Editing a minibinder against a carboxypeptidase regulatory-like domain

The target is the carboxypeptidase regulatory-like domain-containing protein from a Planctomycetota bacterium, possibly a single domain of it.

Target sequence: MTCTVFGTVYDSGSTVLTAAVVSTPNVNVNNASGSYYFQTATSGTFNVTATCANYVQQTIAVPVANGQSKSQDFHLTHV

Starting binder sequence: DDNEVEIIHRLGNLPIFAILKREDGKPVFDVFYRSNYILASSYEELKEKLTELFKDEKDEEFLKNFEEFLKKLKKAYEEFIKN

The predicted pose of the binder on its target:
Amino acid sequence: MTCTVFGTVYDSGSTVLTAAVVSTPNVNVNNASGSYYFQTATSGTFNVTATCANYVQQTIAVPVANGQSKSQDFHLTHV
Amino acid sequence: DDNEVEIIHRLGNLPIFAILKREDGKPVFDVFYRSNYILASSYEELKEKLTELFKDEKDEEFLKNFEEFLKKLKKAYEEFIKN
Repeated sequence: MTCTVFGTVYDSGSTVLTAAVVSTPNVNVNNASGSYYFQTATSGTFNVTATCANYVQQTIAVPVANGQSKSQDFHLTHV
Repeated sequence: DDNEVEIIHRLGNLPIFAILKREDGKPVFDVFYRSNYILASSYEELKEKLTELFKDEKDEEFLKNFEEFLKKLKKAYEEFIKN
């Protein structure tokens, strides 16, 4: 069963950080203009990290069940 | 699976992601936009669901980009089902 995580990276308000990059270990993450997704066959908790120049990076633990599509947004604080 | 097609397109300020793949030999679209997840088994079904999602949208540039996205989806689907 395919597990999916998707979302968007914002600043501390509602502005999309189009240069942000989201990553998680052992999985290829597709990023476009501050939005992202990844899909994997393995359920579990993914440590998902959003990075953007001049912002403090954030890592969120995202638990995903078998066959679940889960939305996870990030709100980064300017350094 | 090697038989996936990814379509990425901008609607307003955010992209929409569509993944066309096979599940049990049948075509399936997984679509992600903002906090929305849409599952559809054909282009016609996907077009109906997306049209409903955006029924209240009035911005002309958004609607133009949406129509362009639908054209890309249709073309990708038609090529996909030939195989």

All structures and binding outcomes here are computed predictions, and none is measured.

The first mutant applies R10Y+P15Y+F32E to the starting binder, which serves as the template. Binder R10 grazes target S33, P15 rests on target A32 and S35, and F32 lies against target T4, F6 and Y37. Next to the template, this mutant is predicted to bind worse and is dropped. It has no reliable placement on the target. A carboxylate facing aromatic rings is a plausible cause, though either new tyrosine could contribute.

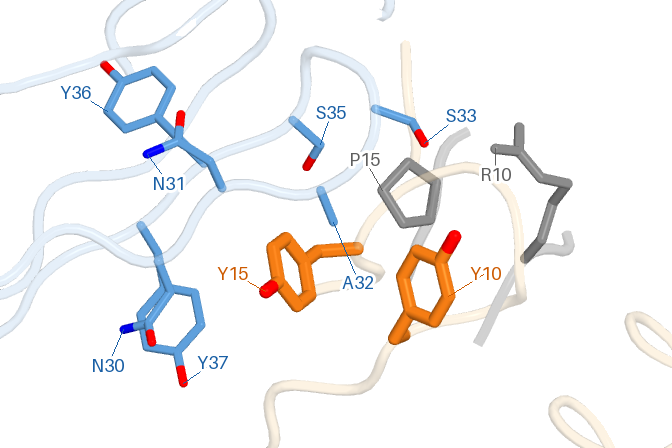
P15Y and R10Y near target A32, S33, S35 and Y37, with old side chains gray, new ones orange and target residues blue. Each close-up shows one of several predicted models, with close polar atoms joined by dashes; a bond that most other predictions lack is treated as absent in the text.

Next is I8T+L14T+I19L. Binder I8, on strand 1, brushes target A32, while on strand 2 L14 leans on target V16 and I19 on target Y37. These edits are predicted to be beneficial for binding, and all enter the template. T8 and T14 keep the old contacts, L19 reaches target Q39 as well as Y37, and binder D30 loses its hydrogen bond to that glutamine. Leucine may fit better, but the gain cannot be assigned to one edit.

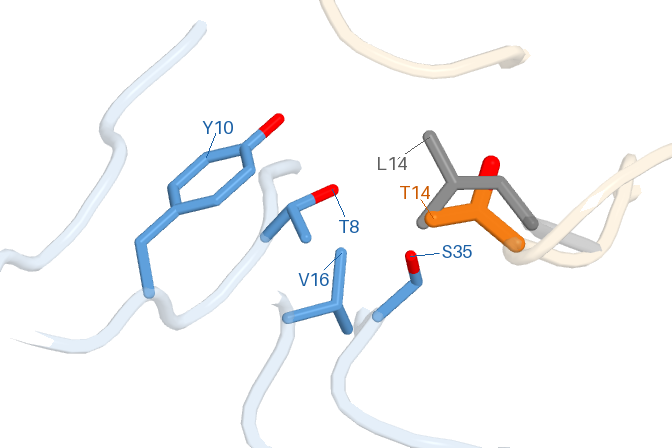
L14T beside target T8, Y10, V16 and S35.

In E6D+D30E+F32E, the original binder E6 lies against target Y37 and hydrogen bonds to it. On strand 3, D30 grazes target Q39 and F32 covers target T4, F6 and Y37. The expected effect on affinity is strongly detrimental, so the template stays. No dependable bound arrangement emerges. Charge at position 32 probably suits the aromatic surface poorly, and the shorter D6 may fall short of its partner.

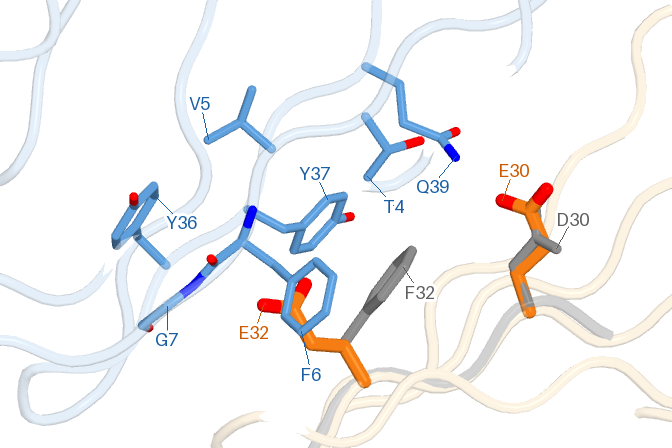
F32E and D30E laid onto the earlier pose, near target T4, F6, Y37 and Q39.

P15A+I16V+R34D alters strand 2 and a loop. Binder P15 sits on target A32 and S35, I16 has no lasting contact, and R34 skims target F6, T8, Y10 and S71. With these edits, predicted binding improves greatly, and the mutant becomes the template. A15 keeps target A32, V16 still makes no steady contact, and D34 hydrogen bonds to target Y10. Binder T14 leaves target V16 and gains hydrogen bonds to the backbone of target S33 and S35 and to the S35 side chain. Removing proline frees a backbone NH and may let the strand settle closer, although that edit is not tested alone.

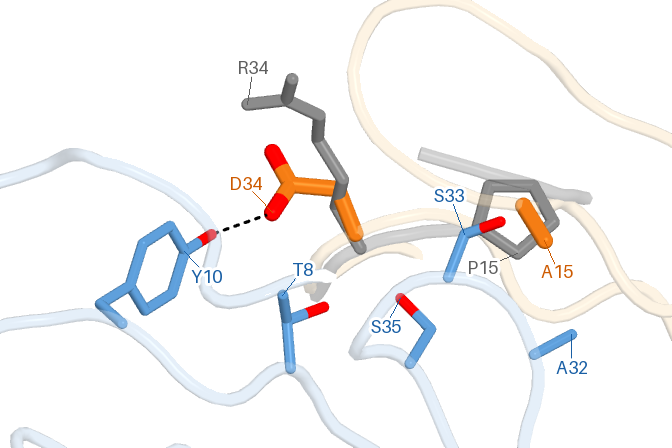
R34D and P15A with target T8, Y10, A32, S33 and S35.

L19A shortens the strand 2 leucine that rests on target Y37. For this mutant, predicted affinity falls relative to the template, and leucine stays. A19 hardly reaches the tyrosine, and binder E6 also stops packing against it. A larger aliphatic side chain seems useful both for covering the ring and for supporting the contacts around it.

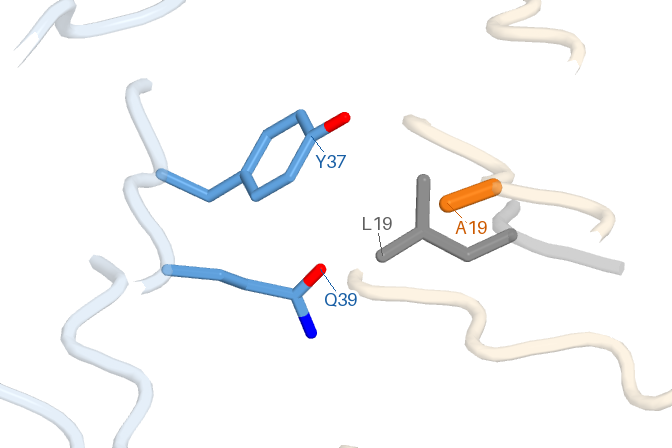
L19A next to target Y37 and Q39.

F32A removes the strand 3 ring that spans target T4, F6 and Y37. Next to the template, the mutant is predicted to bind far worse and is discarded. Its position on the target is uncertain. Since this single edit adds no charge, the loss points to the ring itself, whose broad nonpolar face a methyl group cannot replace.

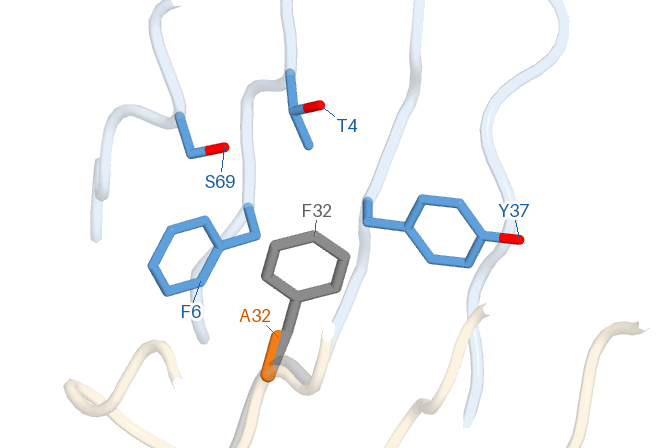
F32A laid onto the earlier pose, with target T4, F6, Y37 and S69.

T8M+S35K+N36F comes next. Binder T8 lightly touches target A32, binder S35 hydrogen bonds from its loop to target D73, and N36 on strand 4 brushes target F6. The combination is predicted to be highly detrimental to binding and is not kept. Lysine might seem a natural partner for aspartate, but there is no trustworthy complex whose contacts could explain the result. All three side chains grow, so crowding is one possibility.

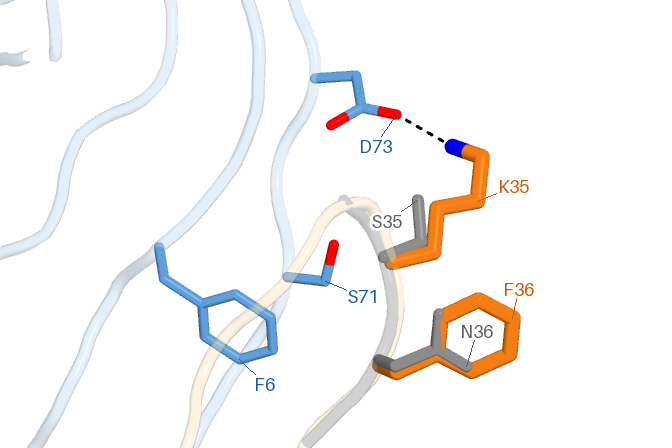
S35K and N36F near target F6, S71 and D73.

In N13D+F17G+K21F, the binder's loop residue N13 starts out skimming target V16, T18 and S33. On strand 2, F17 lies across target A32, S35, Y36 and Y37, and K21 grazes target Q39. The computed effect on affinity is severely detrimental, and the template stands. The mutant finds no convincing pose. Glycine removes a broad contact and tends to loosen strands, making F17G the leading suspect among the three.

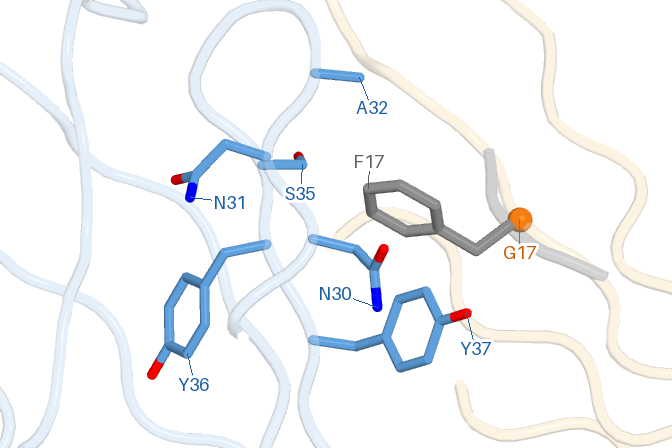
F17G laid onto the earlier pose, facing target A32, S35, Y36 and Y37.

N13L+F17A+N36L replaces the same ring on target A32 and S35 through Y37, along with two lightly engaged binder asparagines, N13 near target V16, T18 and S33 and N36 near target F6. With these edits, modelled binding weakens sharply, and none is retained. The placement is again unreliable. Extra hydrophobic bulk at the margins apparently cannot make up for the ring, and the leucines may carry costs of their own.

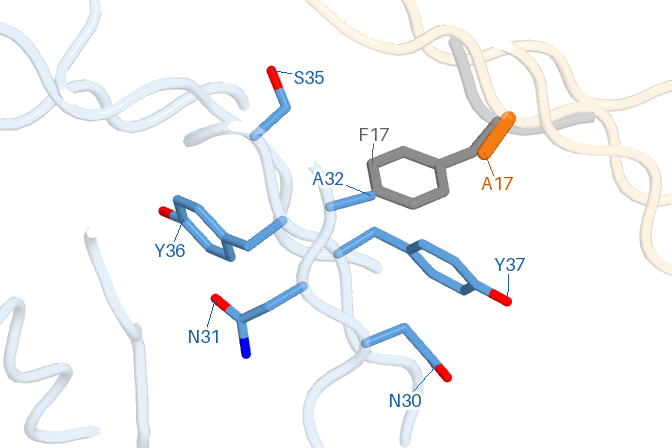
F17A laid onto the earlier pose, facing target A32, S35, Y36 and Y37.

F17S changes only the phenylalanine that covers target A32, S35, Y36 and Y37. Predicted affinity falls steeply relative to the template, which keeps F17. No well-defined complex forms in the prediction. This isolates position 17, and suggests that a small hydroxyl side chain offers too little surface for this stretch of the target.

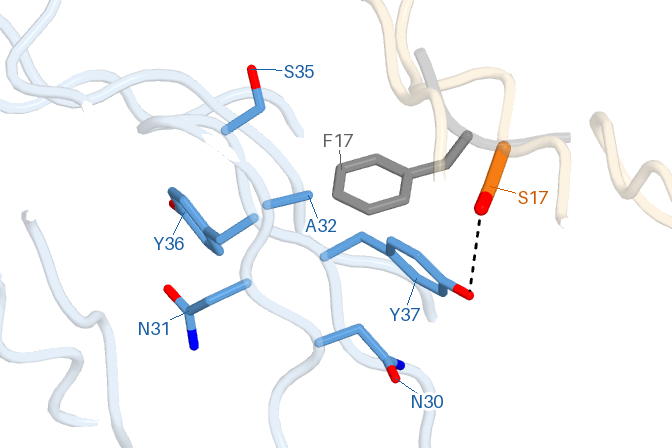
F17S with target N30, A32, S35, Y36 and Y37.

E6M+F17M+S35R replaces binder E6 and F17, which both meet target Y37, and the loop serine bonded to target D73. Next to the template, this mutant is expected to bind far worse and is set aside. It adopts a different pose, with M6 on target S35, Y36 and Y37, M17 on target F6 and Y37, and R35 skimming target A65 through Q68. Flexible methionines find some packing, but seem unable to preserve the arrangement held by a rigid ring and directional hydrogen bonds. The share of each edit is unresolved.

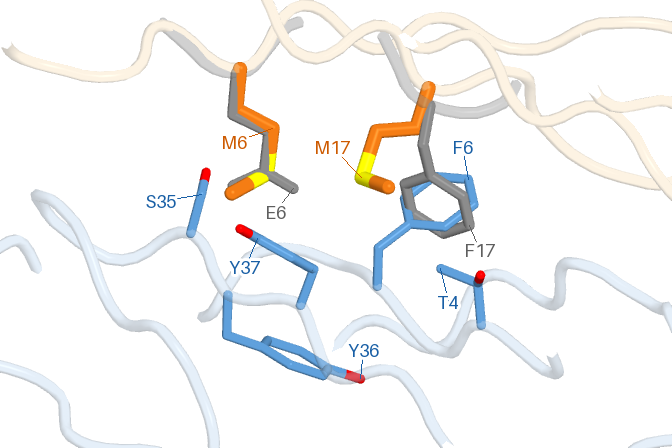
F17M and E6M near target F6, S35, Y36 and Y37, with the old binder laid onto the new pose.

F17N puts an amide in place of the ring lying on target A32 and S35 through Y37. Applied to the template, it is predicted to be very detrimental to binding, and it is dropped. No pose can be assigned with confidence. The amide is planar but small and polar, so this result, like that for serine, suggests a need for a large nonpolar face.

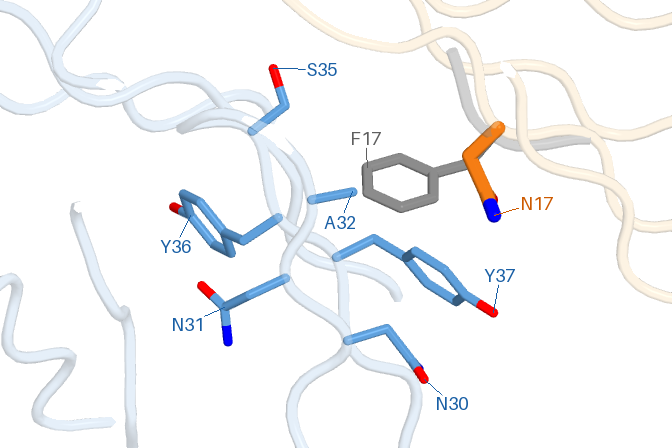
F17N laid onto the earlier pose, by target A32, S35, Y36 and Y37.

D34R restores the starting arginine to the loop, where binder D34 hydrogen bonds to target Y10. The predicted effect on affinity is strongly beneficial, and R34 joins the template. Arginine also bonds to target Y10, while binder T14 regains its packing on target V16 and keeps its hydrogen bonds. The longer side chain may reach the tyrosine while letting strand 2 sit more comfortably. The earlier gain from P15A+I16V+R34D therefore appears to come from one or both strand edits, in spite of the aspartate.

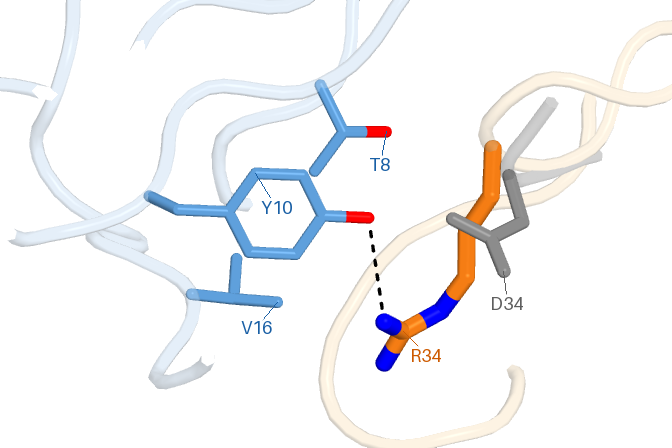
D34R beside target T8, Y10 and V16.

F17Y+F32E+R34F alters binder F17 on target A32 and S35 through Y37, binder F32 on target T4, F6 and Y37, and the arginine bonded to target Y10. With these edits, computed binding weakens greatly, and the template is unchanged. The bound geometry is uncertain. Glutamate removes the ring at 32 and phenylalanine cannot supply the side-chain hydrogen bond at 34, so the result says little about tyrosine at 17.

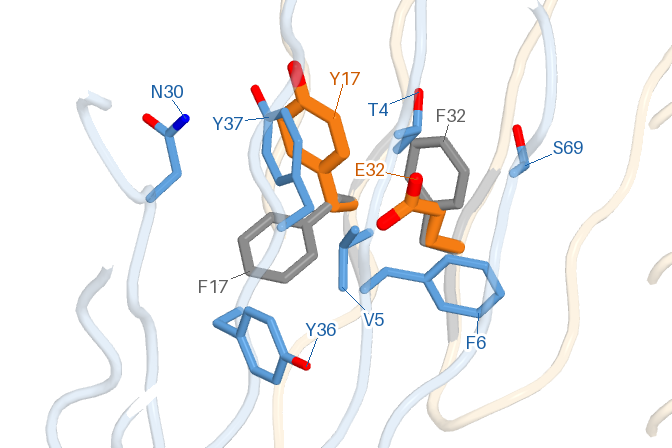
F17Y and F32E laid onto the earlier pose, near target T4, F6, Y36 and Y37.

Y37H edits the binder's own Y37, on strand 4, which rests against target F6 and S69. For this mutant, predicted affinity stays about level, and the template keeps tyrosine. H37 meets the same target residues. A smaller, more polar ring seems to provide enough flat surface here.

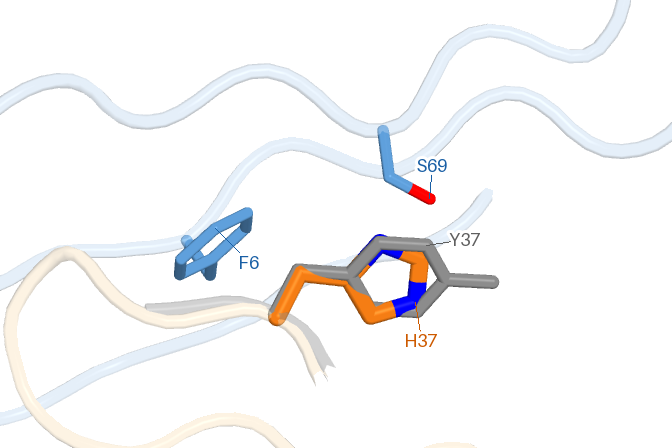
Binder Y37H against target F6 and S69.

In T14F+S35D+Y37Q, the original binder T14 touches target V16 and hydrogen bonds to target S33 and S35. Binder S35 now only skims target F6, S71 and D73, and binder Y37 lies on target F6 and S69. Next to the template, the mutant is predicted to bind worse and is not adopted. F14 packs against target T8, Y10 and V16, D35 grazes target F6 and S71, and Q37 keeps target F6 while bonding to target S69. Binder R10 and D30 gain hydrogen bonds to target S33 and Q39 respectively, but those made by T14 vanish, as does the bond from R34 to target Y10. These losses may outweigh the gains, and an aspartate near target D73 could add repulsion.

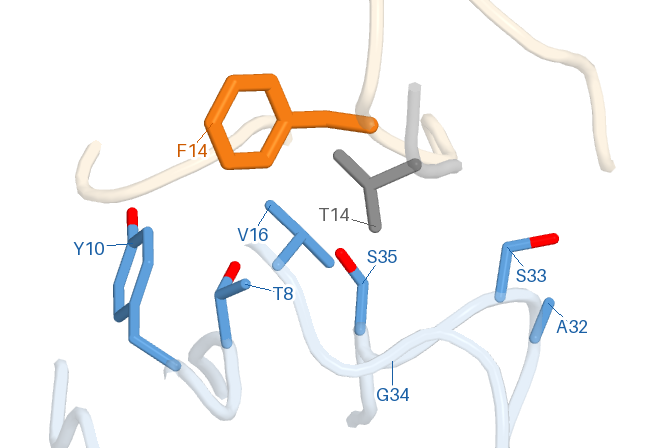
T14F among target T8, Y10, V16, S33 and S35.

F32D substitutes a short acidic side chain for the ring on target T4, F6 and Y37. The edit is predicted to be highly detrimental to binding, so F32 remains. The mutant has no credible docked position. Burying a carboxylate against aromatic rings is probably costly, though the alanine result suggests that losing the ring is enough.

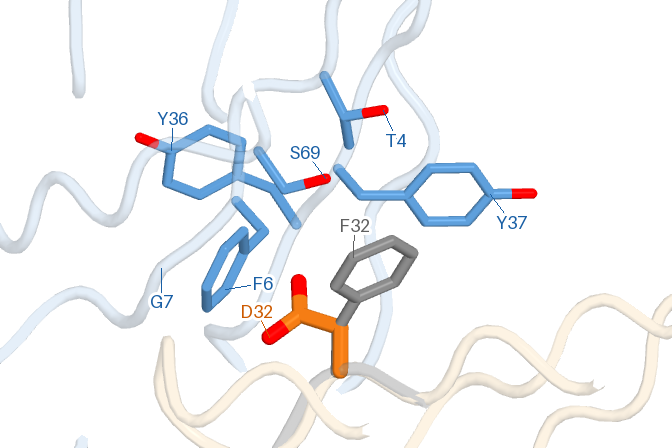
F32D laid onto the earlier pose, with target T4, F6, Y37 and S69.

E6Y+A15S+F32Y spans three strands. Binder E6 touches and hydrogen bonds to target Y37, A15 sits on target A32, and F32 covers target T4, F6 and Y37. No appreciable effect on affinity is expected, and the template stays. Y6 only brushes target Y37, while S15 keeps target A32 and adds a hydrogen bond to target S33. Y32 retains target T4 and F6, exchanging its contact with target Y37 for a bond to target S69. Keeping a ring at 32 probably preserves the essential packing, and the new bonds may offset the loss at 6.

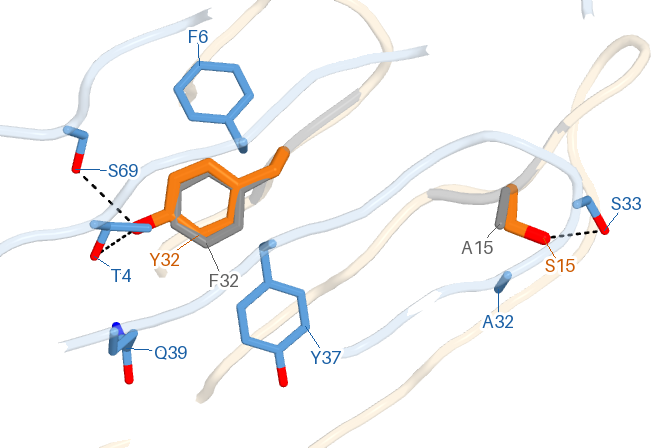
F32Y and A15S with target T4, F6, A32, S33 and S69.

L19I returns the starting isoleucine to strand 2, where leucine leans on target Y37. Predicted affinity stays roughly level with the template, and leucine is retained. I19 still contacts target Y37, although binder E6 and F32 no longer pack on it. Either branched side chain appears adequate, which also casts doubt on I19L as the source of the earlier gain.

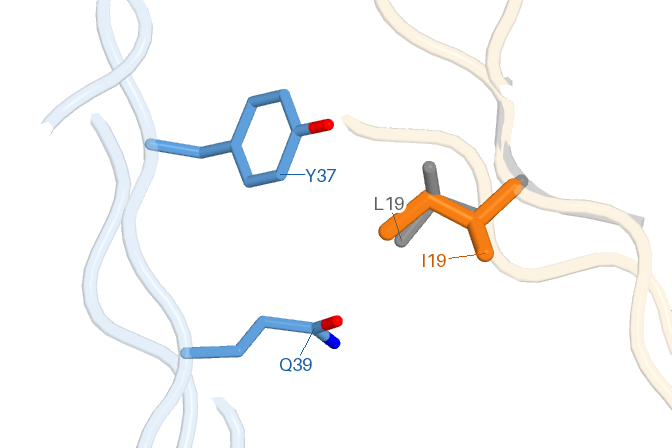
L19I next to target Y37 and Q39.

The best design overall is the template obtained with D34R. It differs from the start by I8T+L14T+P15A+I16V+I19L, is predicted to bind far better, and has a confidently modelled interface.

Final binder sequence: DDNEVEITHRLGNTAVFALLKREDGKPVFDVFYRSNYILASSYEELKEKLTELFKDEKDEEFLKNFEEFLKKLKKAYEEFIKN

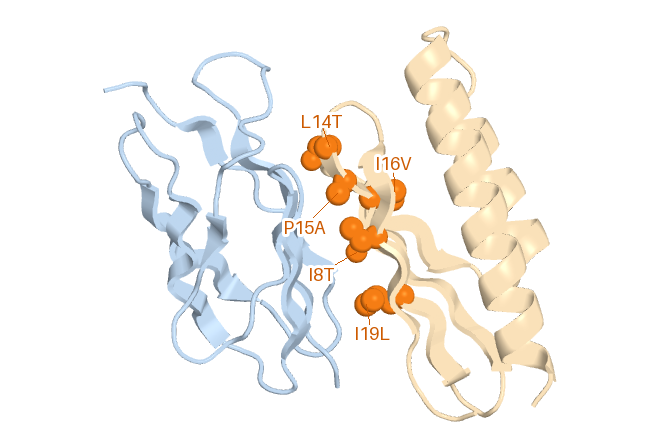
The whole final complex, with the target pale blue, the binder pale orange and side chains that differ from the start as orange spheres.

The predictions favor a binder that sets large aromatic side chains against the target's strands: F17 over target A32, S35, Y36 and Y37, and F32 over target T4, F6 and Y37. Tyrosine is tolerated at 32 in the one combination tried, while no mutant lacking F17 holds up. Around these anchors, they favor leucine or isoleucine at 19 against target Y37, which binder E6 also contacts and hydrogen bonds to, and they accept tyrosine or histidine at binder position 37 against target F6 and S69.

Toward the target's loops, the favored arrangement has binder T14 hydrogen bonding to target S33 and S35, a small residue such as alanine or serine at 15 with valine beside it, and arginine rather than aspartate at 34 to meet target Y10. The clearest things to avoid are small polar residues at 17, small or acidic residues at 32, and trimming 19 to alanine. Bulky replacements at binder positions 14, 35 and 36 also accompany weaker predicted binding, though only alongside other edits.